Q: How does a small protein grip a site that mixes an aromatic ring with both positive and negative charges, spread over helices and loops? The target is a bacterial carboxymuconolactone decarboxylase-like domain-containing protein, and its partner is a 93-residue minibinder.

Target: MNQPSARHERGEAIFKEVFGREPRPGSYPEFLEITVDHLFGEIWARPHLSVEERELVALTAVALARTDWELRGHIGAALNLGMSREKVVEVIIQLAYYGGWPVANNGLRVAQEVFAELDNASGKDADDDK

Starting binder: SEVERVRRLLSKLALALINGDPERAMEVLEELRERFPGNEFADRIYDIAELVYDMFEEGDAVNEDGETADETFERAYDEFVAFLAEYEAQAAQ

Computed backbone of the complex, before any changes:
Amino acid sequence: MNQPSARHERGEAIFKEVFGREPRPGSYPEFLEITVDHLFGEIWARPHLSVEERELVALTAVALARTDWELRGHIGAALNLGMSREKVVEVIIQLAYYGGWPVANNGLRVAQEVFAELDNASGKDADDDK
Amino acid sequence: SEVERVRRLLSKLALALINGDPERAMEVLEELRERFPGNEFADRIYDIAELVYDMFEEGDAVNEDGETADETFERAYDEFVAFLAEYEAQAAQ
């Protein structure tokens, strides 16, 4: 079998840093290769923006695109990288002024759903009494 | 309460699906199926998560329904939302 390239290994490592999981096959294997090797292994590895700053850009893009499934994943990625919930909310609030109120309302709804699931999974609410 | 404990498990399932973790999803679903024996929705969500697990084990780009892992996880999440709505409606009675 061919050895993975240094670019490929770097892309997998950065992907795992961002999402906390391994990349998975998609419907078009050549696009997965582009995603891992080129997007993560080359673009995300470039200087001048940290991984966290690049996630801010990606989060902004998916919120503007209104791709809710991707937005849930990128909210999770942002939190995994150490972004506070308040910072995630601030990104989305600003998009009301650049992308319109429907973009911001949708993004806030999705973020609140993700935050609620995190809180419910931890058992922090008062529903676990007596 | 039992309702609150089940809701917590459902949230753990939601997060496992969002995070793309079929093994974790199946672990949570095994516990949910013990609490809802014979429940059609819990069984259906388990079957969906198992399809994704099998895709990862086999290295398949699509499942037998022609869905990618992401599409399958999204469908599992949609089923979760429907199950949650039905569960909460019944618990309110």

A: The structures and binding effects here all come from computation, with nothing measured. Initially, binder helix 1 lies along the target's Glu117 to Ala121, helix 4 meets the target's Trp69 and Arg72, and the end of helix 1 and its following loop reach the target's Arg21 and Arg24. Mutations always refer to the binder.

Q: Should the R8E+D70M variant bind worse than this starting design?

A: Yes, it is predicted to bind worse, so the start remains the working design. Binder Arg8 forms a salt bridge with target Asp128, while binder Asp70 sits near the like charge of target Glu70. Reversing the first charge may cost more than removing the second saves, but the variant has no reliable pose to check.

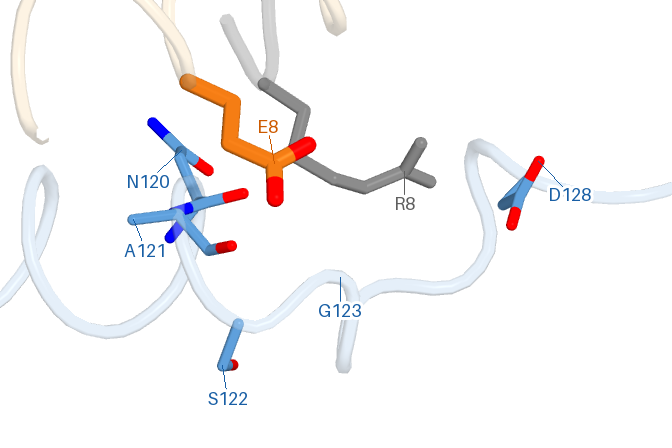
R8E laid onto the earlier pose near target Ala121, Gly123 and Asp128, with the old side chain gray, the new one orange and target residues blue. Each close-up shows one of several predicted models, with close polar atoms joined by dashes; the text goes by what most predictions agree on, which may be fewer bonds.

Q: After G20Q+F73L, does the binder attach better than before?

A: Yes, far better in the prediction, and this becomes the working design. Binder Gly20 makes a backbone hydrogen bond to target Arg24, whereas Gln20 rests against target Arg21. Binder Leu73 keeps the phenylalanine's contact with target Trp69, and binder Asp70 gains a hydrogen bond to that tryptophan. Neither mutation can be credited alone.

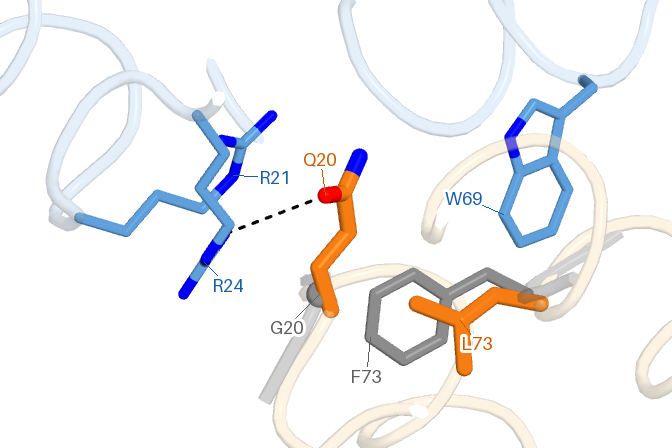
G20Q+F73L with target Arg21, Arg24 and Trp69.

Q: Can I order R7E+Y77E without worrying about losing binding?

A: No, predicted binding drops sharply, and the pair is set aside. Binder Arg7 pairs with target Glu117, and binder Tyr77 lies against target Trp69 and Arg72, hydrogen bonding to the latter. The variant cannot be placed with confidence, but acid facing acid and the loss of a ring are plausible causes.

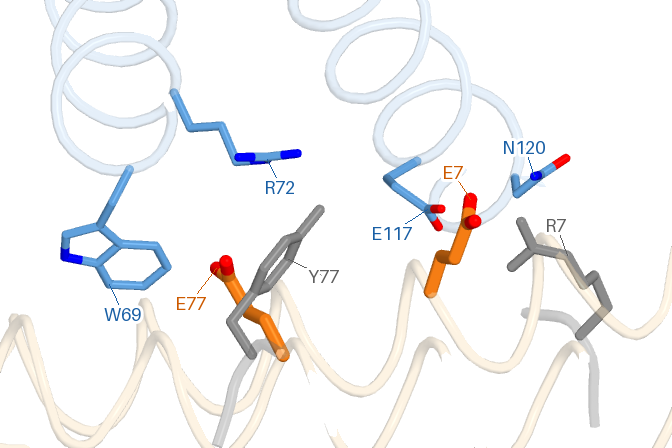
R7E+Y77E laid onto the earlier pose, with target Trp69, Arg72, Glu117 and Asn120.

Q: Would A14G+E74Q be a step backward?

A: Yes, modelled binding worsens greatly, so the working design stays. Binder Ala14 touches target Glu117, and binder Glu74 touches target Trp69. No dependable pose shows what replaces these contacts. Glycine may loosen helix 1, though its effect cannot be separated from the lost charge.

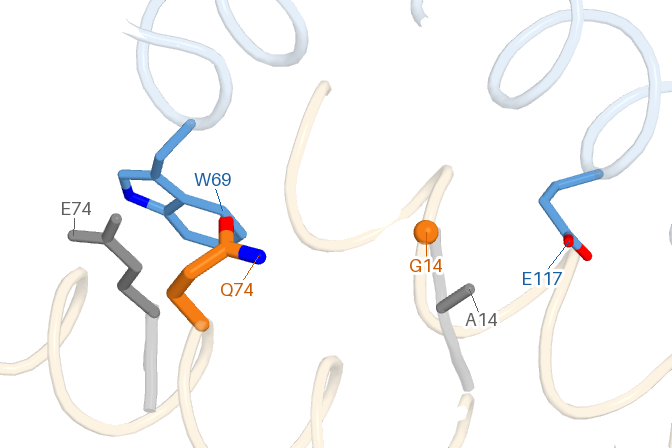
A14G+E74Q laid onto the earlier pose, with target Trp69 and Glu117.

Q: If R5E+T68R were adopted, would it be worth keeping?

A: No, computed binding declines steeply. In the working design, binder Arg5 makes a backbone hydrogen bond with target Asp125 and a salt bridge with target Asp128, while binder Thr68 meets target Ser27. The new arrangement is uncertain, but those aspartates could repel a glutamate, and arginine may fit poorly in the threonine's place.

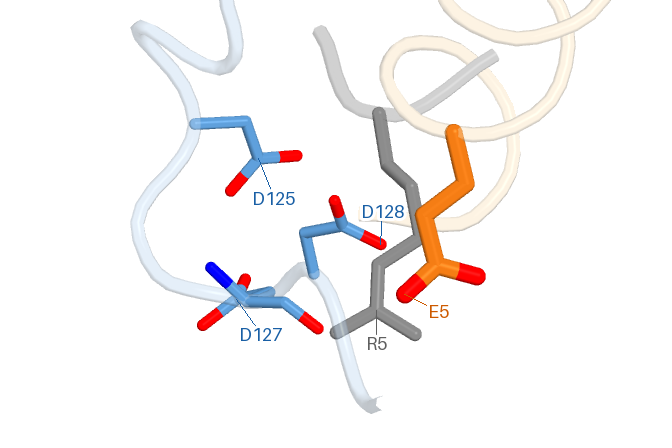
R5E with target Asp125, Asp127 and Asp128.

Q: Should R5W+V62G bind worse than the working design?

A: Yes, it is expected to be much worse and is dropped. Tryptophan cannot replace binder Arg5's salt bridge, and glycine removes the side chain of binder Val62, which sits against target Ser27. Either loss could matter, and no trustworthy pose emerges.

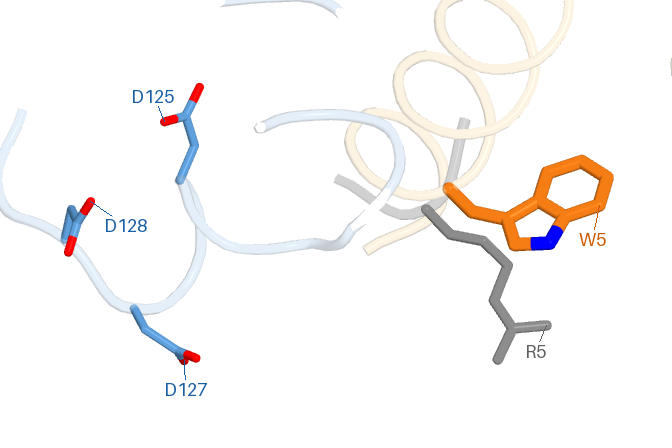
R5W with target Asp125, Asp127 and Asp128.

Q: Does the binder attach better after R5N+Q20D?

A: No, it is predicted to attach far less well, so the pair is rejected. Binder Arg5 again loses its charge, and binder Gln20, next to target Arg21, becomes shorter and acidic. An acid beside arginine seems reasonable, which casts suspicion on R5N, but the complex is too uncertain to confirm that.

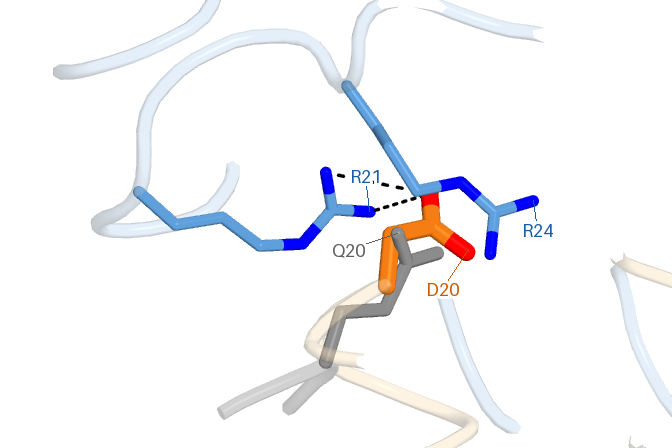
Q20D with target Arg21 and Arg24.

Q: Is R8S+Q20Y safe to order, as far as binding goes?

A: No, expected binding falls a long way, and the working design stands. Binder Arg8 touches target Ala121 and Asp125, hydrogen bonds to the backbone of Gly123 and pairs with Asp128. Serine is probably too short for that, while tyrosine adds bulk beside target Arg21. The variant's own contacts are unresolved.

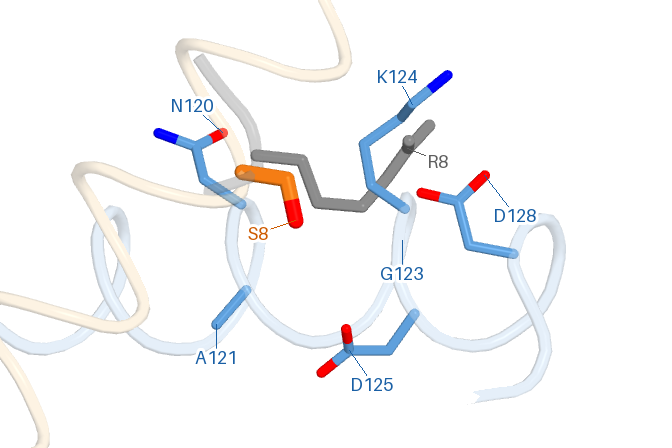
R8S with target Ala121, Gly123, Asp125 and Asp128.

Q: Would Q20E+F80H set the binder back?

A: No, it is a predicted step forward and becomes the working design. Binder Glu20 keeps the contact with target Arg21 and adds a salt bridge. Binder Phe80 only grazes target Glu117, whereas His80 hydrogen bonds to it. Both mutations seem to give a charged target group a suitable partner.

Elsewhere, binder Ser11 gains a hydrogen bond to target Asn120, binder Glu23 pairs with target Arg24, and binder Phe56 reaches target Pro25. Binder Arg5 and Arg8 lose their bridges to target Asp128, and binder Asp70 loses its hydrogen bond to target Trp69.

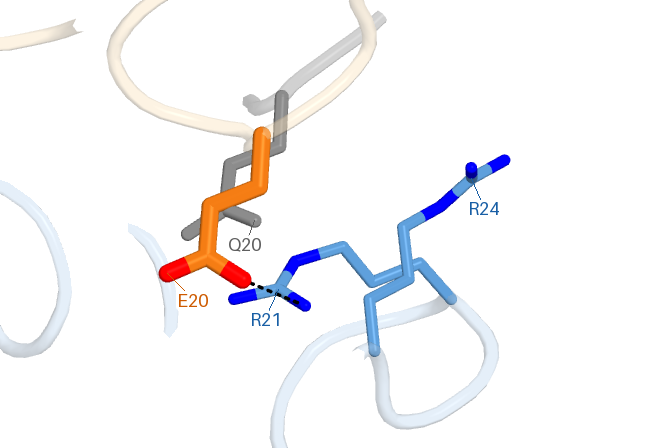
Q20E with target Arg21 and Arg24.

Q: Would E20D+L29A+E31K+D60E be worth keeping?

A: Yes, modelled binding improves, and all four mutations carry forward. Binder Asp20 forms salt bridges with both target Arg21 and Arg24, where Glu20 reaches only the first. Binder positions 29 and 31 have no lasting target contact before or after, and binder Glu60 merely brushes target Gly26 and Ser27. Binder Leu17 also gains contact with target Trp69. The double bridge is an attractive explanation, though this step does not isolate it.

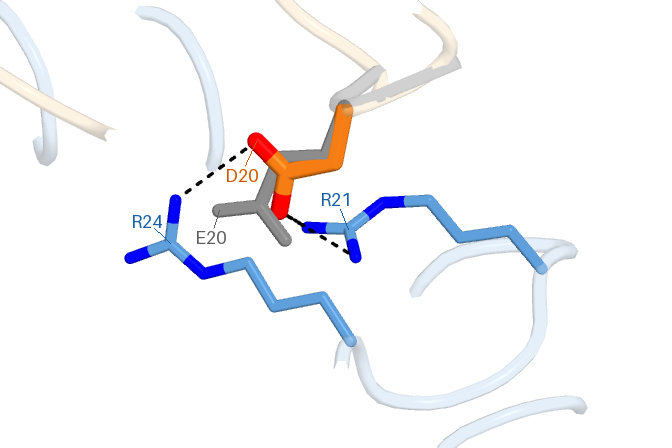
E20D with target Arg21 and Arg24.

Q: Should I expect L15W+D20W to bind worse than that design?

A: Yes, it is predicted to be worse and is not kept. Binder Leu15 lies against target Glu117 and Leu118, while its replacement meets Val114 and Leu118. Binder Trp20 touches both target arginines and Gly26 but forms no salt bridges. Despite new packing elsewhere, binder Ser11 and Asn19 lose their hydrogen bonds to target Glu117 and Arg21, respectively. Extra bulk seems a poor trade for those polar contacts.

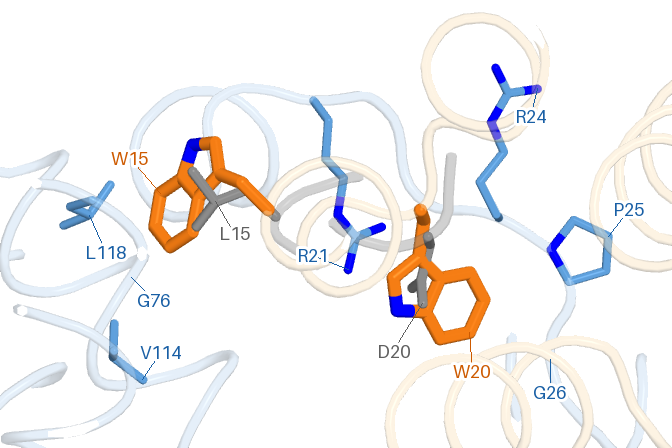
L15W+D20W with target Arg21, Arg24, Gly26, Val114 and Leu118.

Q: Does R8Q+S11L+I18W+N19A make the binder attach better?

A: No, computed attachment is far weaker, so none of these is adopted. In the working design, binder Arg8 again pairs with target Asp128, binder Ser11 hydrogen bonds to target Glu117 and Asn120, binder Ile18 sits against target Trp69 and Arg72, and binder Asn19 has a backbone hydrogen bond with target Arg21. With four contact residues changed and no credible pose, the blame cannot be divided.

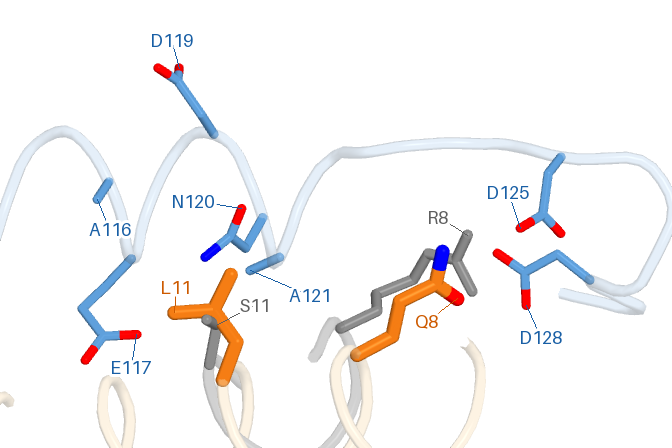
R8Q+S11L laid onto the earlier pose, with target Glu117, Asn120, Ala121 and Asp128.

Q: Can I order I18R+M55E without risking binding?

A: No, predicted binding drops heavily, and the working design is unchanged. Binder Arg18 retains the isoleucine's contacts with target Trp69 and Arg72 and even adds a salt bridge to target Glu117. However, binder Ser11 loses its hydrogen bond to that glutamate, binder Leu17 leaves target Trp69, and binder Arg8 leaves target Ala121. The arginine may disturb its neighbours. Binder position 55 makes no consistent target contact either way, so contacts cannot reveal its share.

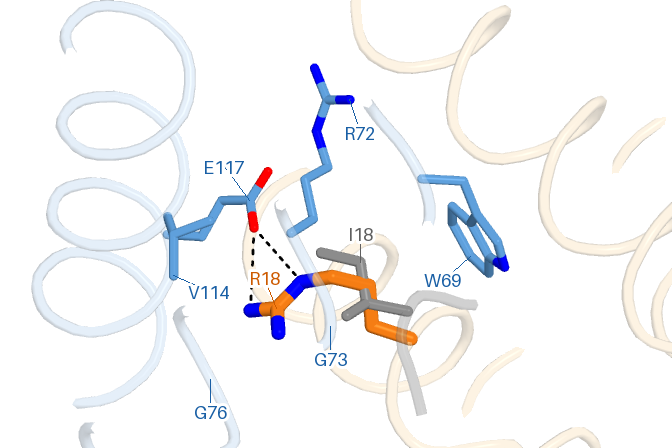
I18R with target Trp69, Arg72 and Glu117.

Q: Would R8E+L17I+F56L+E74W be a move backward?

A: Yes, a large one in the prediction, so it is discarded. Binder Glu8 touches target Asn120 and Ala121 but lacks the arginine's salt bridge. Binder Ile17 loses target Trp69, and binder Leu56 keeps target Arg24 and Gly26 but loses Pro25. Binder Trp74 adds target Arg72 to its contact with Trp69, while binder Ile18 and Asp70 come away from Trp69, perhaps displaced by the new ring.

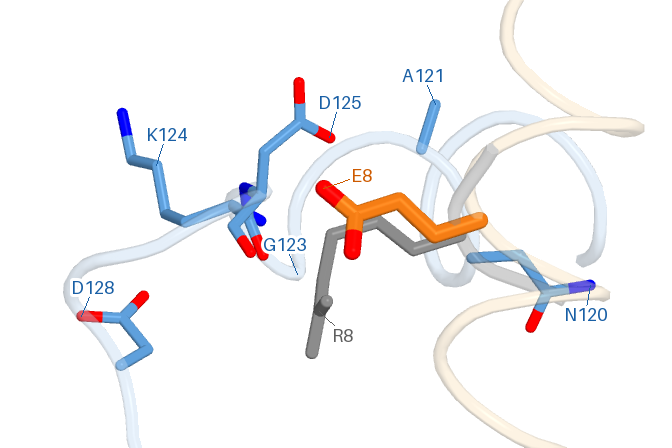
R8E with target Asn120, Ala121, Asp125 and Asp128.

Q: Is S11K+I18L worth adopting for binding?

A: No, expected binding declines severely. Binder Ser11 fits against target Glu117, Asn120 and Ala121, where lysine may be too long. Leucine preserves binder Ile18's hydrophobic character but changes its branching beside target Trp69 and Arg72. Without a convincing pose, both explanations remain inferences.

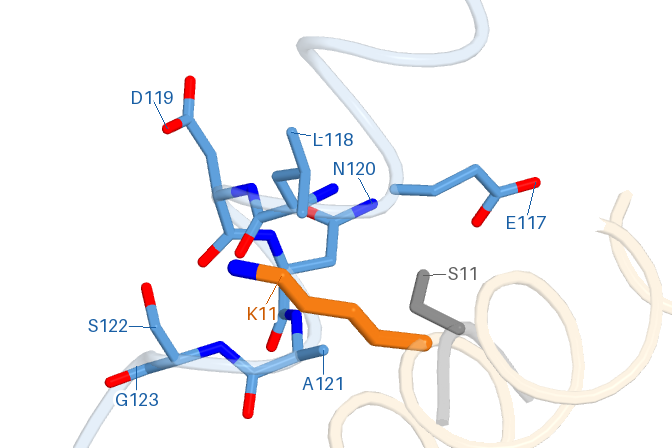
S11K laid onto the earlier pose, with target Glu117, Asn120 and Ala121.

Q: Should R8Y+D70M bind worse than the working design?

A: Yes, far worse by prediction, and it is not retained. Binder Arg8 pairs with target Asp128, and binder Asp70, although near target Glu70, pairs with target Arg24 and touches Trp69. In the variant the binder shifts, and neither new residue holds a stable contact. Losing both salt bridges may outweigh any relief of repulsion.

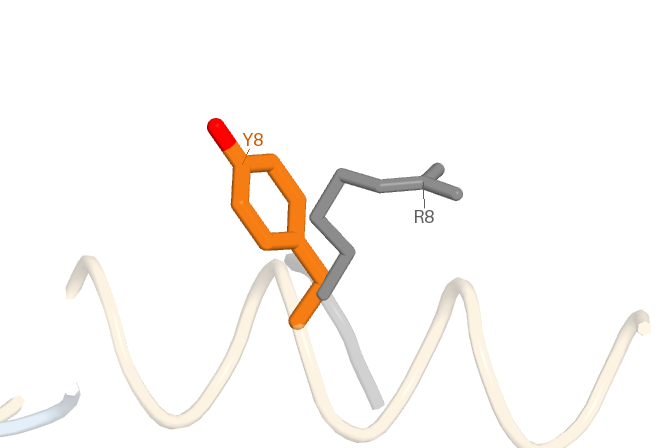
R8Y with the old binder laid onto the new pose and no target residue close enough to draw.

Q: Which design ranks best overall?

A: The one carrying G20D+L29A+E31K+D60E+F73L+F80H. It is predicted to bind far better than the start, with a confidently modelled interface.

Final binder: SEVERVRRLLSKLALALINDDPERAMEVAEKLRERFPGNEFADRIYDIAELVYDMFEEGEAVNEDGETADETLERAYDEHVAFLAEYEAQAAQ

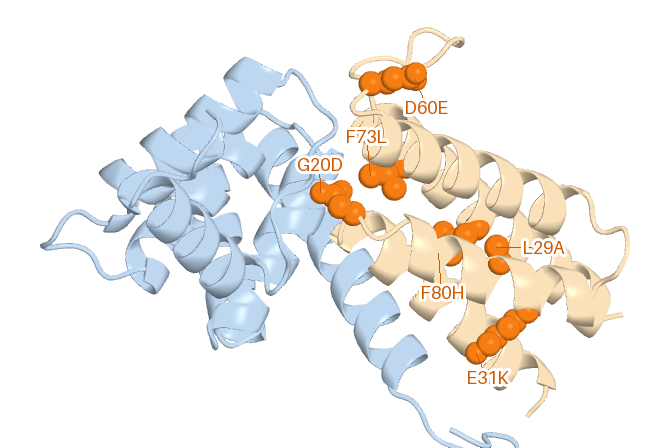
The whole final complex, with the target pale blue, the binder pale orange and side chains that differ from the start as orange spheres.

Q: What does this target want from a binder?

A: The predictions favor matching each patch separately, although every step combines mutations, so individual preferences are inferred. Facing target Arg21 and Arg24, they favor an acid at binder position 20, with aspartate reaching both, supported by binder Asn19, Phe56 and Asp70. Around target Trp69 and Arg72, they favor packing from binder Leu17, Ile18, Leu73, Glu74 and Tyr77.

Along the target helix bearing Glu117, they favor the binder's small Ser11 and Ala14, its Leu15, and hydrogen bonds from its Ser11, Tyr77 and His80. Near target Asp128, they favor arginine at binder position 8.

The predictions argue against acids at binder positions 5, 7 and 8, and against larger side chains at 11, 15 and 18 or aromatic ones at 20. Every variant replacing binder Arg5 or Arg8 ranks lower, though Arg5 is outside the final interface. An added contact seems to be worth little when established hydrogen bonds and packing are lost along the way.